Nanobody design against a CsbD family protein from Hyphomicrobiales

An arginine in a short loop was the most distinctive residue of the site on the target, a CsbD family protein from Hyphomicrobiales. Its side chain offered a positive charge, hydrogen bond donors and a long stem to pack against.

Target: MDWNRVEGNWKQIKGKVKEQWGRLTDDDLDVIAGKRDQLEGKIQDRYGLEKDRVRTEIDEWYKRQGW

Starting nanobody (VHH): QVQLQESGGGLVQAGGSLRLSCAASGSTFGINAAGWYRQAPGKEREFVAGITSSGSTDYADSVKGRFTISRDNAKNTVYLQMNSLKPEDTAVYYCAVEFGPPVTDDAFREEYMQYWGQGTQVTVSS

Here is the predicted structure of the unmutated complex.
């Protein structure tokens, strides 16, 4: 996994993140700014999921992107 | 791209029944929650019925006991069974959906709706 690619291309990628996790608001996406720990925290907050589950969901999503 | 297709609308006499369908396509996710709304001419759009991923349902008071929301997860489709229709039910009906991971929600929340259908006309004659 190369999360630096996500961070460096956040403006292009955040739309895909919003599609995957639609409860994230535009303000949430601005706070996240491509940082993995911020994305984890916001998904956890919006969906009420435990952190280990959120990390697994993000990893699976990243793999599906084919980057 | 996500598309929602409503169907099942039409003209029906008072006391009759219709079943609306809302088929979702273009997403890799299942429907997490979905709802039906309606808008009559000259009125604001109003909530009709909602269903969560856990299967919990909510209804507007004006339709309780007459309408039933349901879904078929395998088909990514949401239904509204409308019985004992009244002229006051005449409106354009819209489906709305949220896609996402399964969660345990207590109640339907409109703020989670991501996509809205184009609408289907229901007309109930006296």
């Amino acid at each position: 996994m190369d999360w630096n690619r996500v961070e460096g291309n956040w403006k292009q990628i955040k739309g895909k993140v919003k599609e995957q996790w639609g409860r994230l608001t535009d303000d949430d996406l601005d706070v996240i700014a491509g940082k993995r720990d911020q994305l984890e925290g916001k998904i956890q907050d919006r969906y009420g999921l435990e952190k280990d589950r959120v990390r697994t969901e993000i990893d699976e999503w990243y793999k599906r992107q084919g980057w | 791209q996500v598309q929602l297709q409503e169907s099942g609308g039409g003209l029906v006499q008072a006391g009759g029944s219709l079943r609306l369908s809302c088929a979702a396509s273009g997403s890799t996710f299942g429907i997490n929650a979905a709802g039906w709304y309606r808008q009559a001419p000259g009125k604001e759009r109003e909530f009709v019925a909602g269903i969560t991923s856990s299967g919990s349902t909510d209804y507007a008071d004006s339709v309780k006991g007459r309408f039933t929301i349901s879904r078929d997860n395998a088909k990514n489709t949401v239904y509204l069974q409308m019985n004992s229709l009244k002229p006051e039910d005449t409106a354009v009906y819209y489906c709305a959906v949220e896609f996402g991971p399964p969660v345990t929600d207590d109640a339907f929340r409109e703020e989670y709706m991501q996509y809205w259908g184009q609408g289907t006309q229901v007309t109930v004659s006296s």

All structures and binding effects were computed, and none was measured. Residues are numbered sequentially along each chain, without an antibody scheme.

In the starting model this arginine, target R23, formed salt bridges with binder E98 and D105 and lay against binder Y112, all in CDR3. From the same loop, P101 and V103 rested on target Y47, and Q114 on target G22. In CDR1, F29 met target Q20. All substitutions were made in the binder, each set on the running best, which was initially the starting design.

1. In a word, the prediction for N32→Y/Y112→W/Q114→E was worse. Binder N32 had grazed target R23, Y112 had packed against it, and Q114 had sat on target G22. The design had no reliable pose. Larger rings may have crowded the target loop, but no single substitution could be blamed.

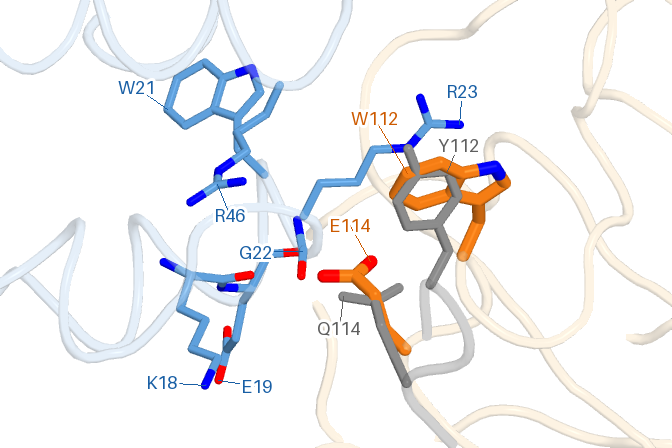
Q114→E and Y112→W near target E19, G22 and R23, with old side chains gray, new ones orange and target residues blue. Here and below, any dashes link polar atoms that lie close in one sampled model; the text counts only contacts that most of the models share.

2. Given D105→W/Q114→T, the binder was expected to bind less well than the starting design. Tryptophan removed the charge that had paired with target R23, and threonine shortened the side chain at target G22. Either could have mattered, and the model could not place this design with confidence.

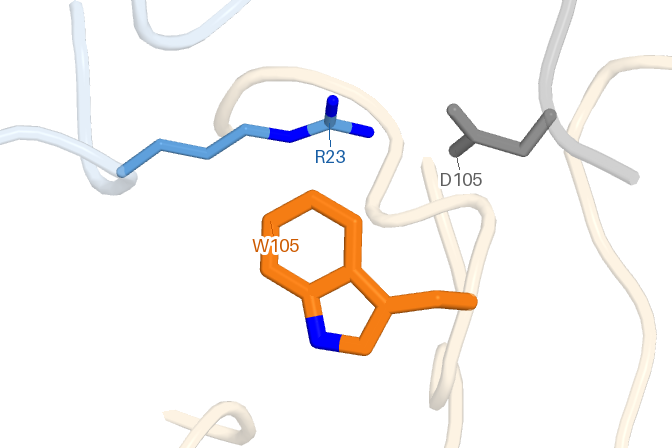
D105→W beside target R23, with the variant laid onto the earlier design's pose.

3. Within CDR3, P101→A decreased predicted affinity. The proline had rested on target Y47, and no dependable pose emerged with alanine. Proline both stiffens a loop and packs well against aromatic rings, so the loss may have been one of shape, surface or both.

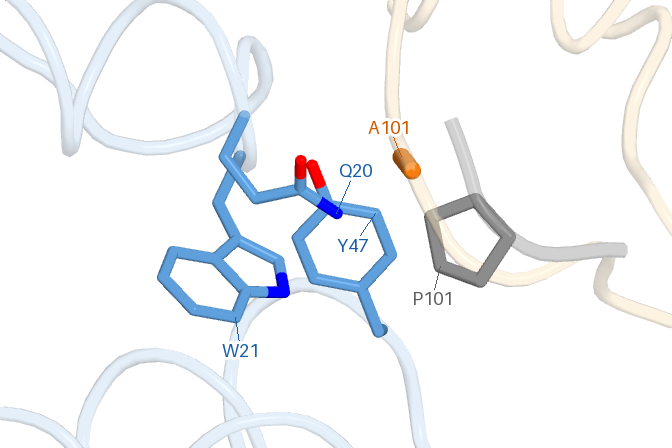
P101→A with target Q20, W21 and Y47.

4. When introduced alone, Q114→K impaired predicted binding. Glutamine had lain against target G22, while the lysine's position was uncertain. A positive charge may have been unwelcome near target K18 and R23.

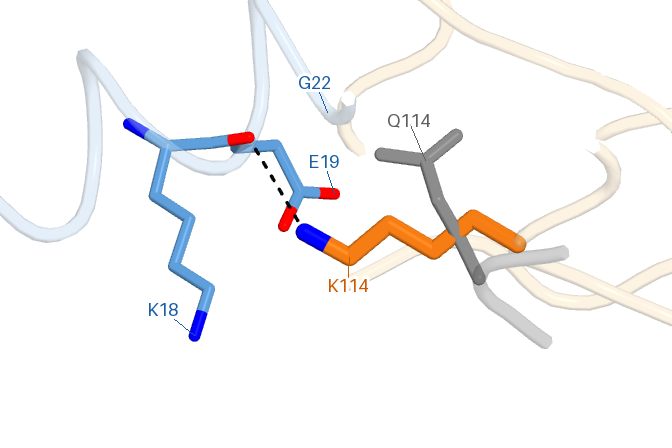
Q114→K with target K18, E19 and G22.

5. The computed verdict on F29→Q/E98→L was worse. These substitutions removed the aromatic ring on target Q20 and the carboxylate paired with target R23, leaving no trustworthy pose. Leucine cannot form a salt bridge, but its effect could not be separated from the loss of the ring.

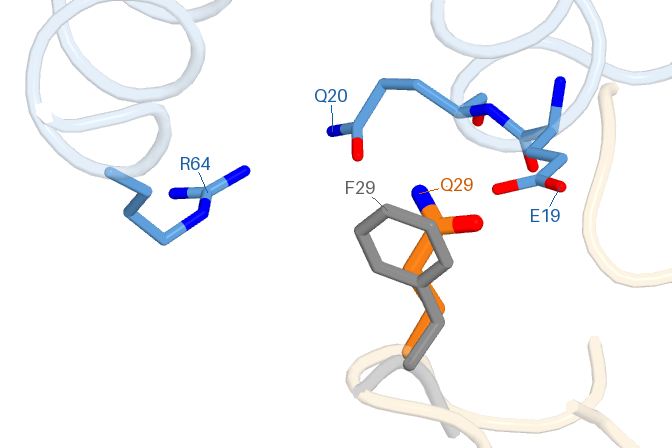
F29→Q, overlaid on the earlier design's pose, with target E19, Q20 and R64.

6. With N32→L/G100→F/D105→E, the binder was predicted to hold the target less well. Binder N32 had only brushed target R23, G100 had had no stable partner, and D105 had formed a salt bridge to that arginine. Glutamate kept the charge, so its extra length or the new hydrophobic bulk may have interfered, though there was no reliable pose to check.

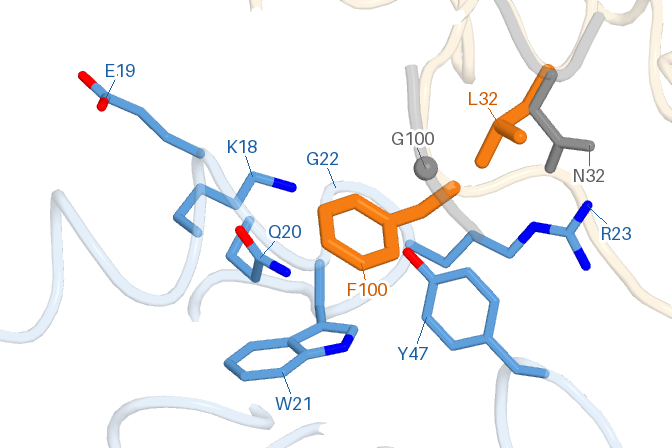
G100→F and N32→L, overlaid on the earlier design's pose, with target K18 through R23 and Y47.

7. The single substitution D105→Q increased predicted affinity, and this design became the running best. The salt bridge to target R23 gave way to a hydrogen bond from the backbone of binder Q105. Binder F29 moved from target Q20 to target R64, binder F99 settled on target Q20, and binder P101 gained target E57. The neutral amide may have allowed a broader fit that outweighed the lost charge pair.

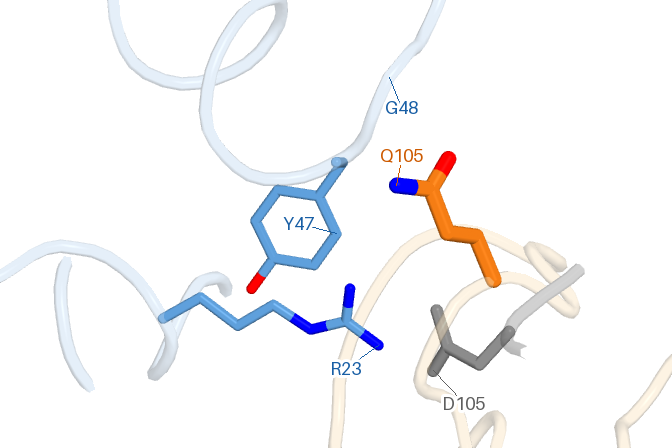
D105→Q with target R23, Y47 and G48.

8. Introduced into the new running best, D106→G impaired modelled binding. Both residues made only glancing contact with target R23, so the contacts did not explain the result. Glycine may have made CDR3 too flexible.

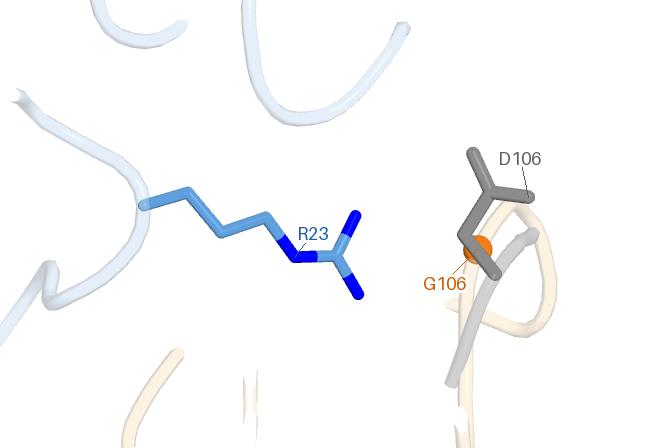
D106→G beside target R23.

9. In short, F29→S/Q105→D/A107→K was predicted to be far worse. It took the ring away from target R64, reversed the earlier gain at binder position 105, and put a positive charge where alanine had skimmed target R23. All were plausible costs, but the design could not be placed reliably.

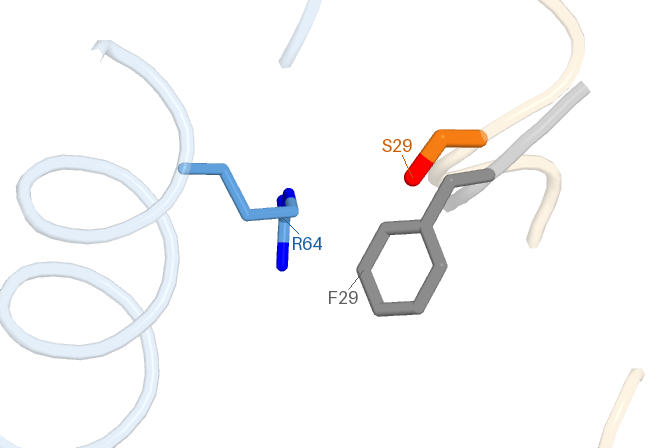
F29→S beside target R64.

10. Given P102→D/Q105→D, the binder was expected to bind about as well as the running best, which was retained. Proline's packing against target R53 dwindled to a light touch, and binder position 105 lost its backbone hydrogen bond to target R23. Since aspartate had been the poorer residue at 105, binder D102 may have compensated, perhaps through attraction to target R53.

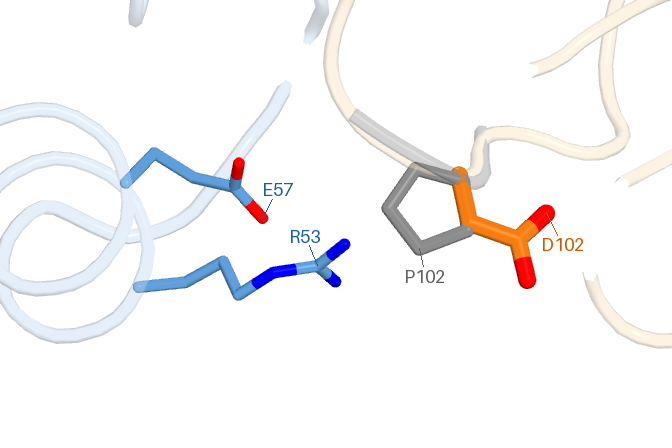
P102→D with target R53 and E57.

11. Across CDR1 and CDR3, G30→N/F99→W/P102→Y lowered computed affinity. Binder G30 had grazed target Q20, F99 had packed against it, and P102 had leaned on target R53. Every replacement was larger, which suggested crowding, although the new contacts could not be established.

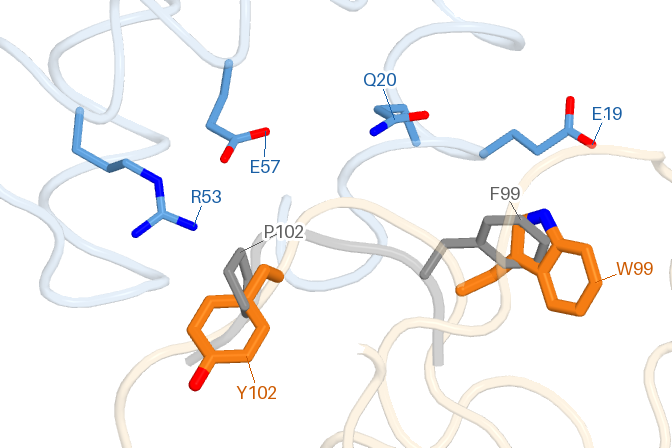
P102→Y and F99→W with target E19, Q20, R53 and E57.

12. When introduced together, F99→R/P102→D improved predicted binding, and both were carried forward. Binder R99 kept the packing on target Q20 and added a salt bridge to target E19, as suits a long stem with a charged tip. Binder D102 exchanged packing on target R53 for a hydrogen bond through its own backbone, while binder V103 lost contact with target Y47. Each new charge complemented a nearby target residue, so the gain may have been shared.

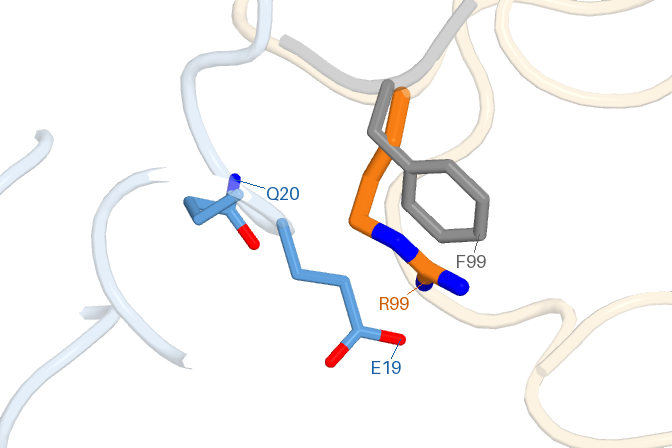
F99→R with target E19 and Q20.

13. For F29→I/V103→H/Y115→K, the one-word prediction was worse. Isoleucine still reached target R64, but histidine only skimmed target L49 and R53, where valine had packed against the leucine. Lysine lost the tyrosine's hydrogen bond to target E19. New contacts from binder T104 to target R23 and Y47, and added packing of binder R99 on target E19, apparently did not make up the difference.

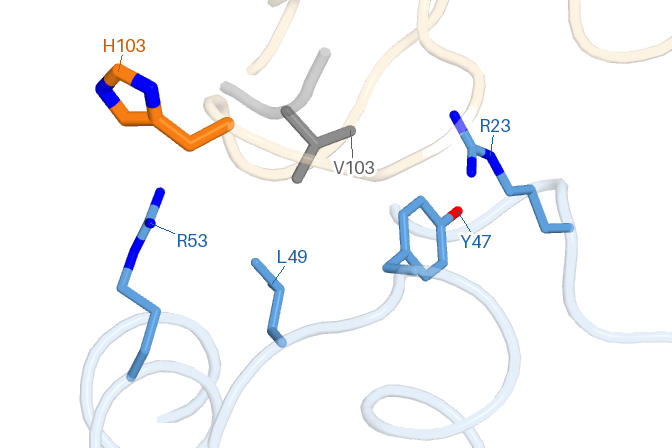
V103→H with target R23, Y47, L49 and R53.

14. With G100→L/Q114→E, the binder was expected to bind far worse. Binder G100 had lightly touched target Q20, and Q114 had hydrogen bonded to the backbone of target E19. No convincing pose remained. Glutamate lacks the amide's donor and may have been repelled by target E19, while leucine may not have fitted in a glycine's place.

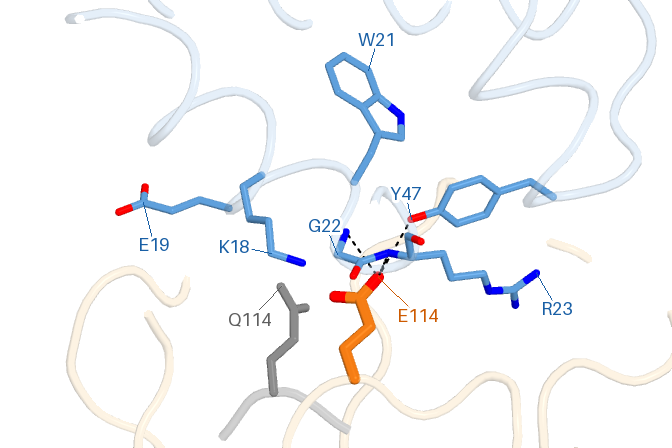
Q114→E with target K18, E19, G22 and R23.

15. Spread over the three CDRs, A33→T/S56→R/A107→S raised predicted affinity and gave a new running best. Binder positions 33 and 56 had no lasting target contact before or after, and 107 still only brushed target R23. Elsewhere, binder V103 regained target Y47, and binder Q105 gained hydrogen bonds to the backbone of target D45 and R46. The benefit therefore seemed indirect, perhaps through the seating of CDR3, and could not be assigned to one substitution.

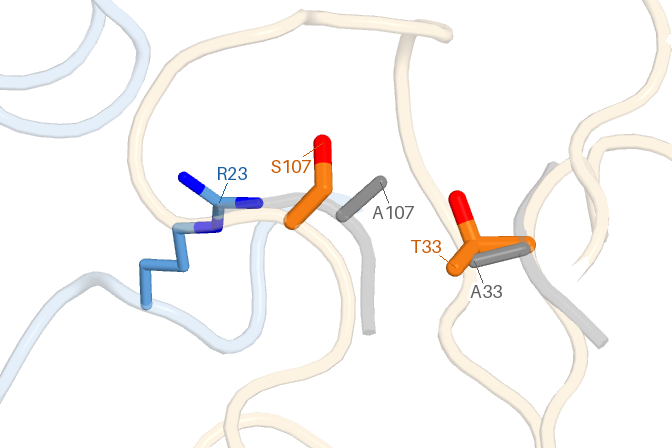
A107→S and A33→T with target R23.

16. Introduced on its own, R99→A severely impaired predicted binding. Alanine could supply neither the salt bridge to target E19 nor the long stem against target Q20, and the model found no secure pose. This supported a major role for the arginine without separating its charge from its packing.

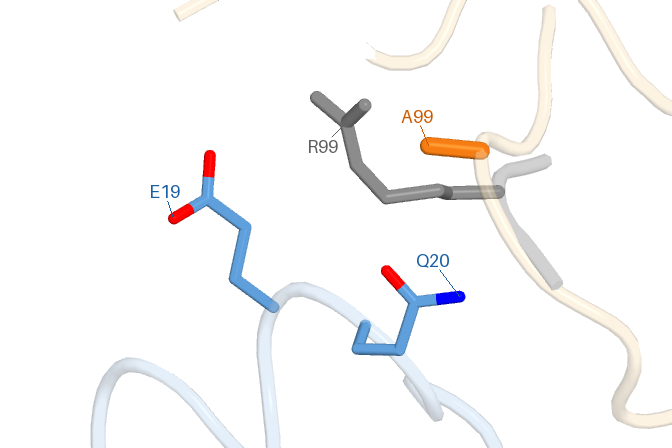
R99→A, overlaid on the earlier design's pose, with target E19 and Q20.

17. The modelled verdict on V103→F/Q105→H was far worse. Valine had nestled against target Y47 and L49, whereas phenylalanine only grazed target L49 and R53. Binder H105 kept the backbone bond to target R23, made a backbone-to-backbone bond with target Y47 and packed against target G48, but lost the bonds to target D45 and R46. Binder T104 again picked up target R23 and Y47, as in design 13, suggesting that a ring at 103 displaced the loop.

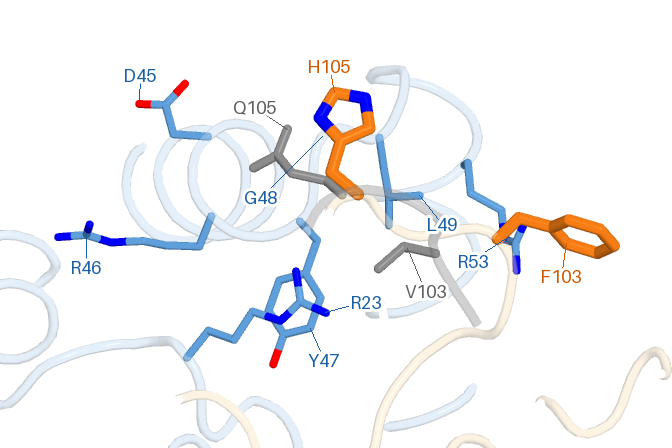
Q105→H and V103→F with target R23, D45, R46, Y47 and L49.

18. Given F29→S alone, the binder was predicted to bind worse. Serine scarcely reached target R64, against which phenylalanine had packed. Binder Q105 also lost its hydrogen bonds to target D45 and R46 and its packing on target Y47, so the CDR1 contact may have helped to keep CDR3 seated.

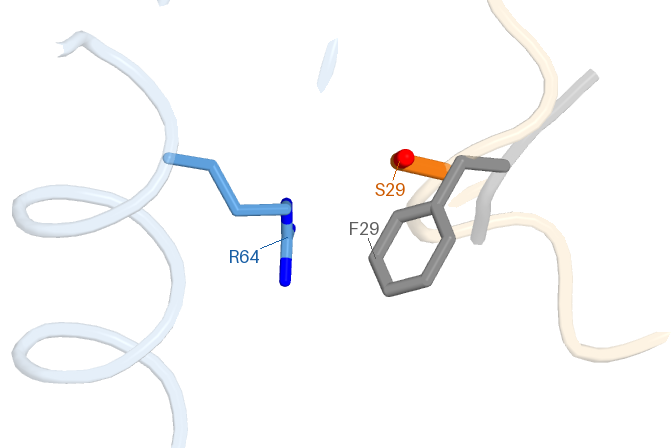
F29→S beside target R64.

The overall best was design 15, which carried A33→T/S56→R/F99→R/P102→D/D105→Q/A107→S. It was predicted to bind far better than the starting design, with moderate confidence in the modelled interface.

Final sequence: QVQLQESGGGLVQAGGSLRLSCAASGSTFGINTAGWYRQAPGKEREFVAGITSSGRTDYADSVKGRFTISRDNAKNTVYLQMNSLKPEDTAVYYCAVERGPDVTQDSFREEYMQYWGQGTQVTVSS

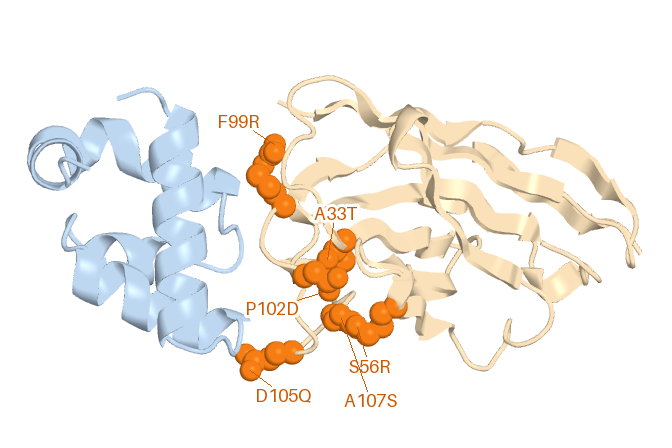
The whole final complex, with the target pale blue, the binder pale orange and side chains that differ from the start as orange spheres.

The predictions favored an interface carried by CDR3 and supported by CDR1. Single substitutions gave the clearest evidence: arginine at binder 99 for target E19 and Q20, proline at 101 against target Y47, and phenylalanine at 29 against target R64. At binder 105 they favored neutral glutamine over aspartate, and its amide eventually reached the backbone of target D45 and R46.

The final model and the combined substitutions also pointed, less firmly, to a compact hydrophobic residue at binder 103 for target Y47 and L49, an acid at 98 and tyrosine at 112 for target R23, and neutral hydrogen bond donors at 114 and 115 for target E19. The predictions disfavored small replacements at binder 29, 99 and 101, glycine at 106 and lysine at 114. Glutamate at 114, bulk at 100 and rings at 103 also looked best avoided, although each was tried only alongside other substitutions.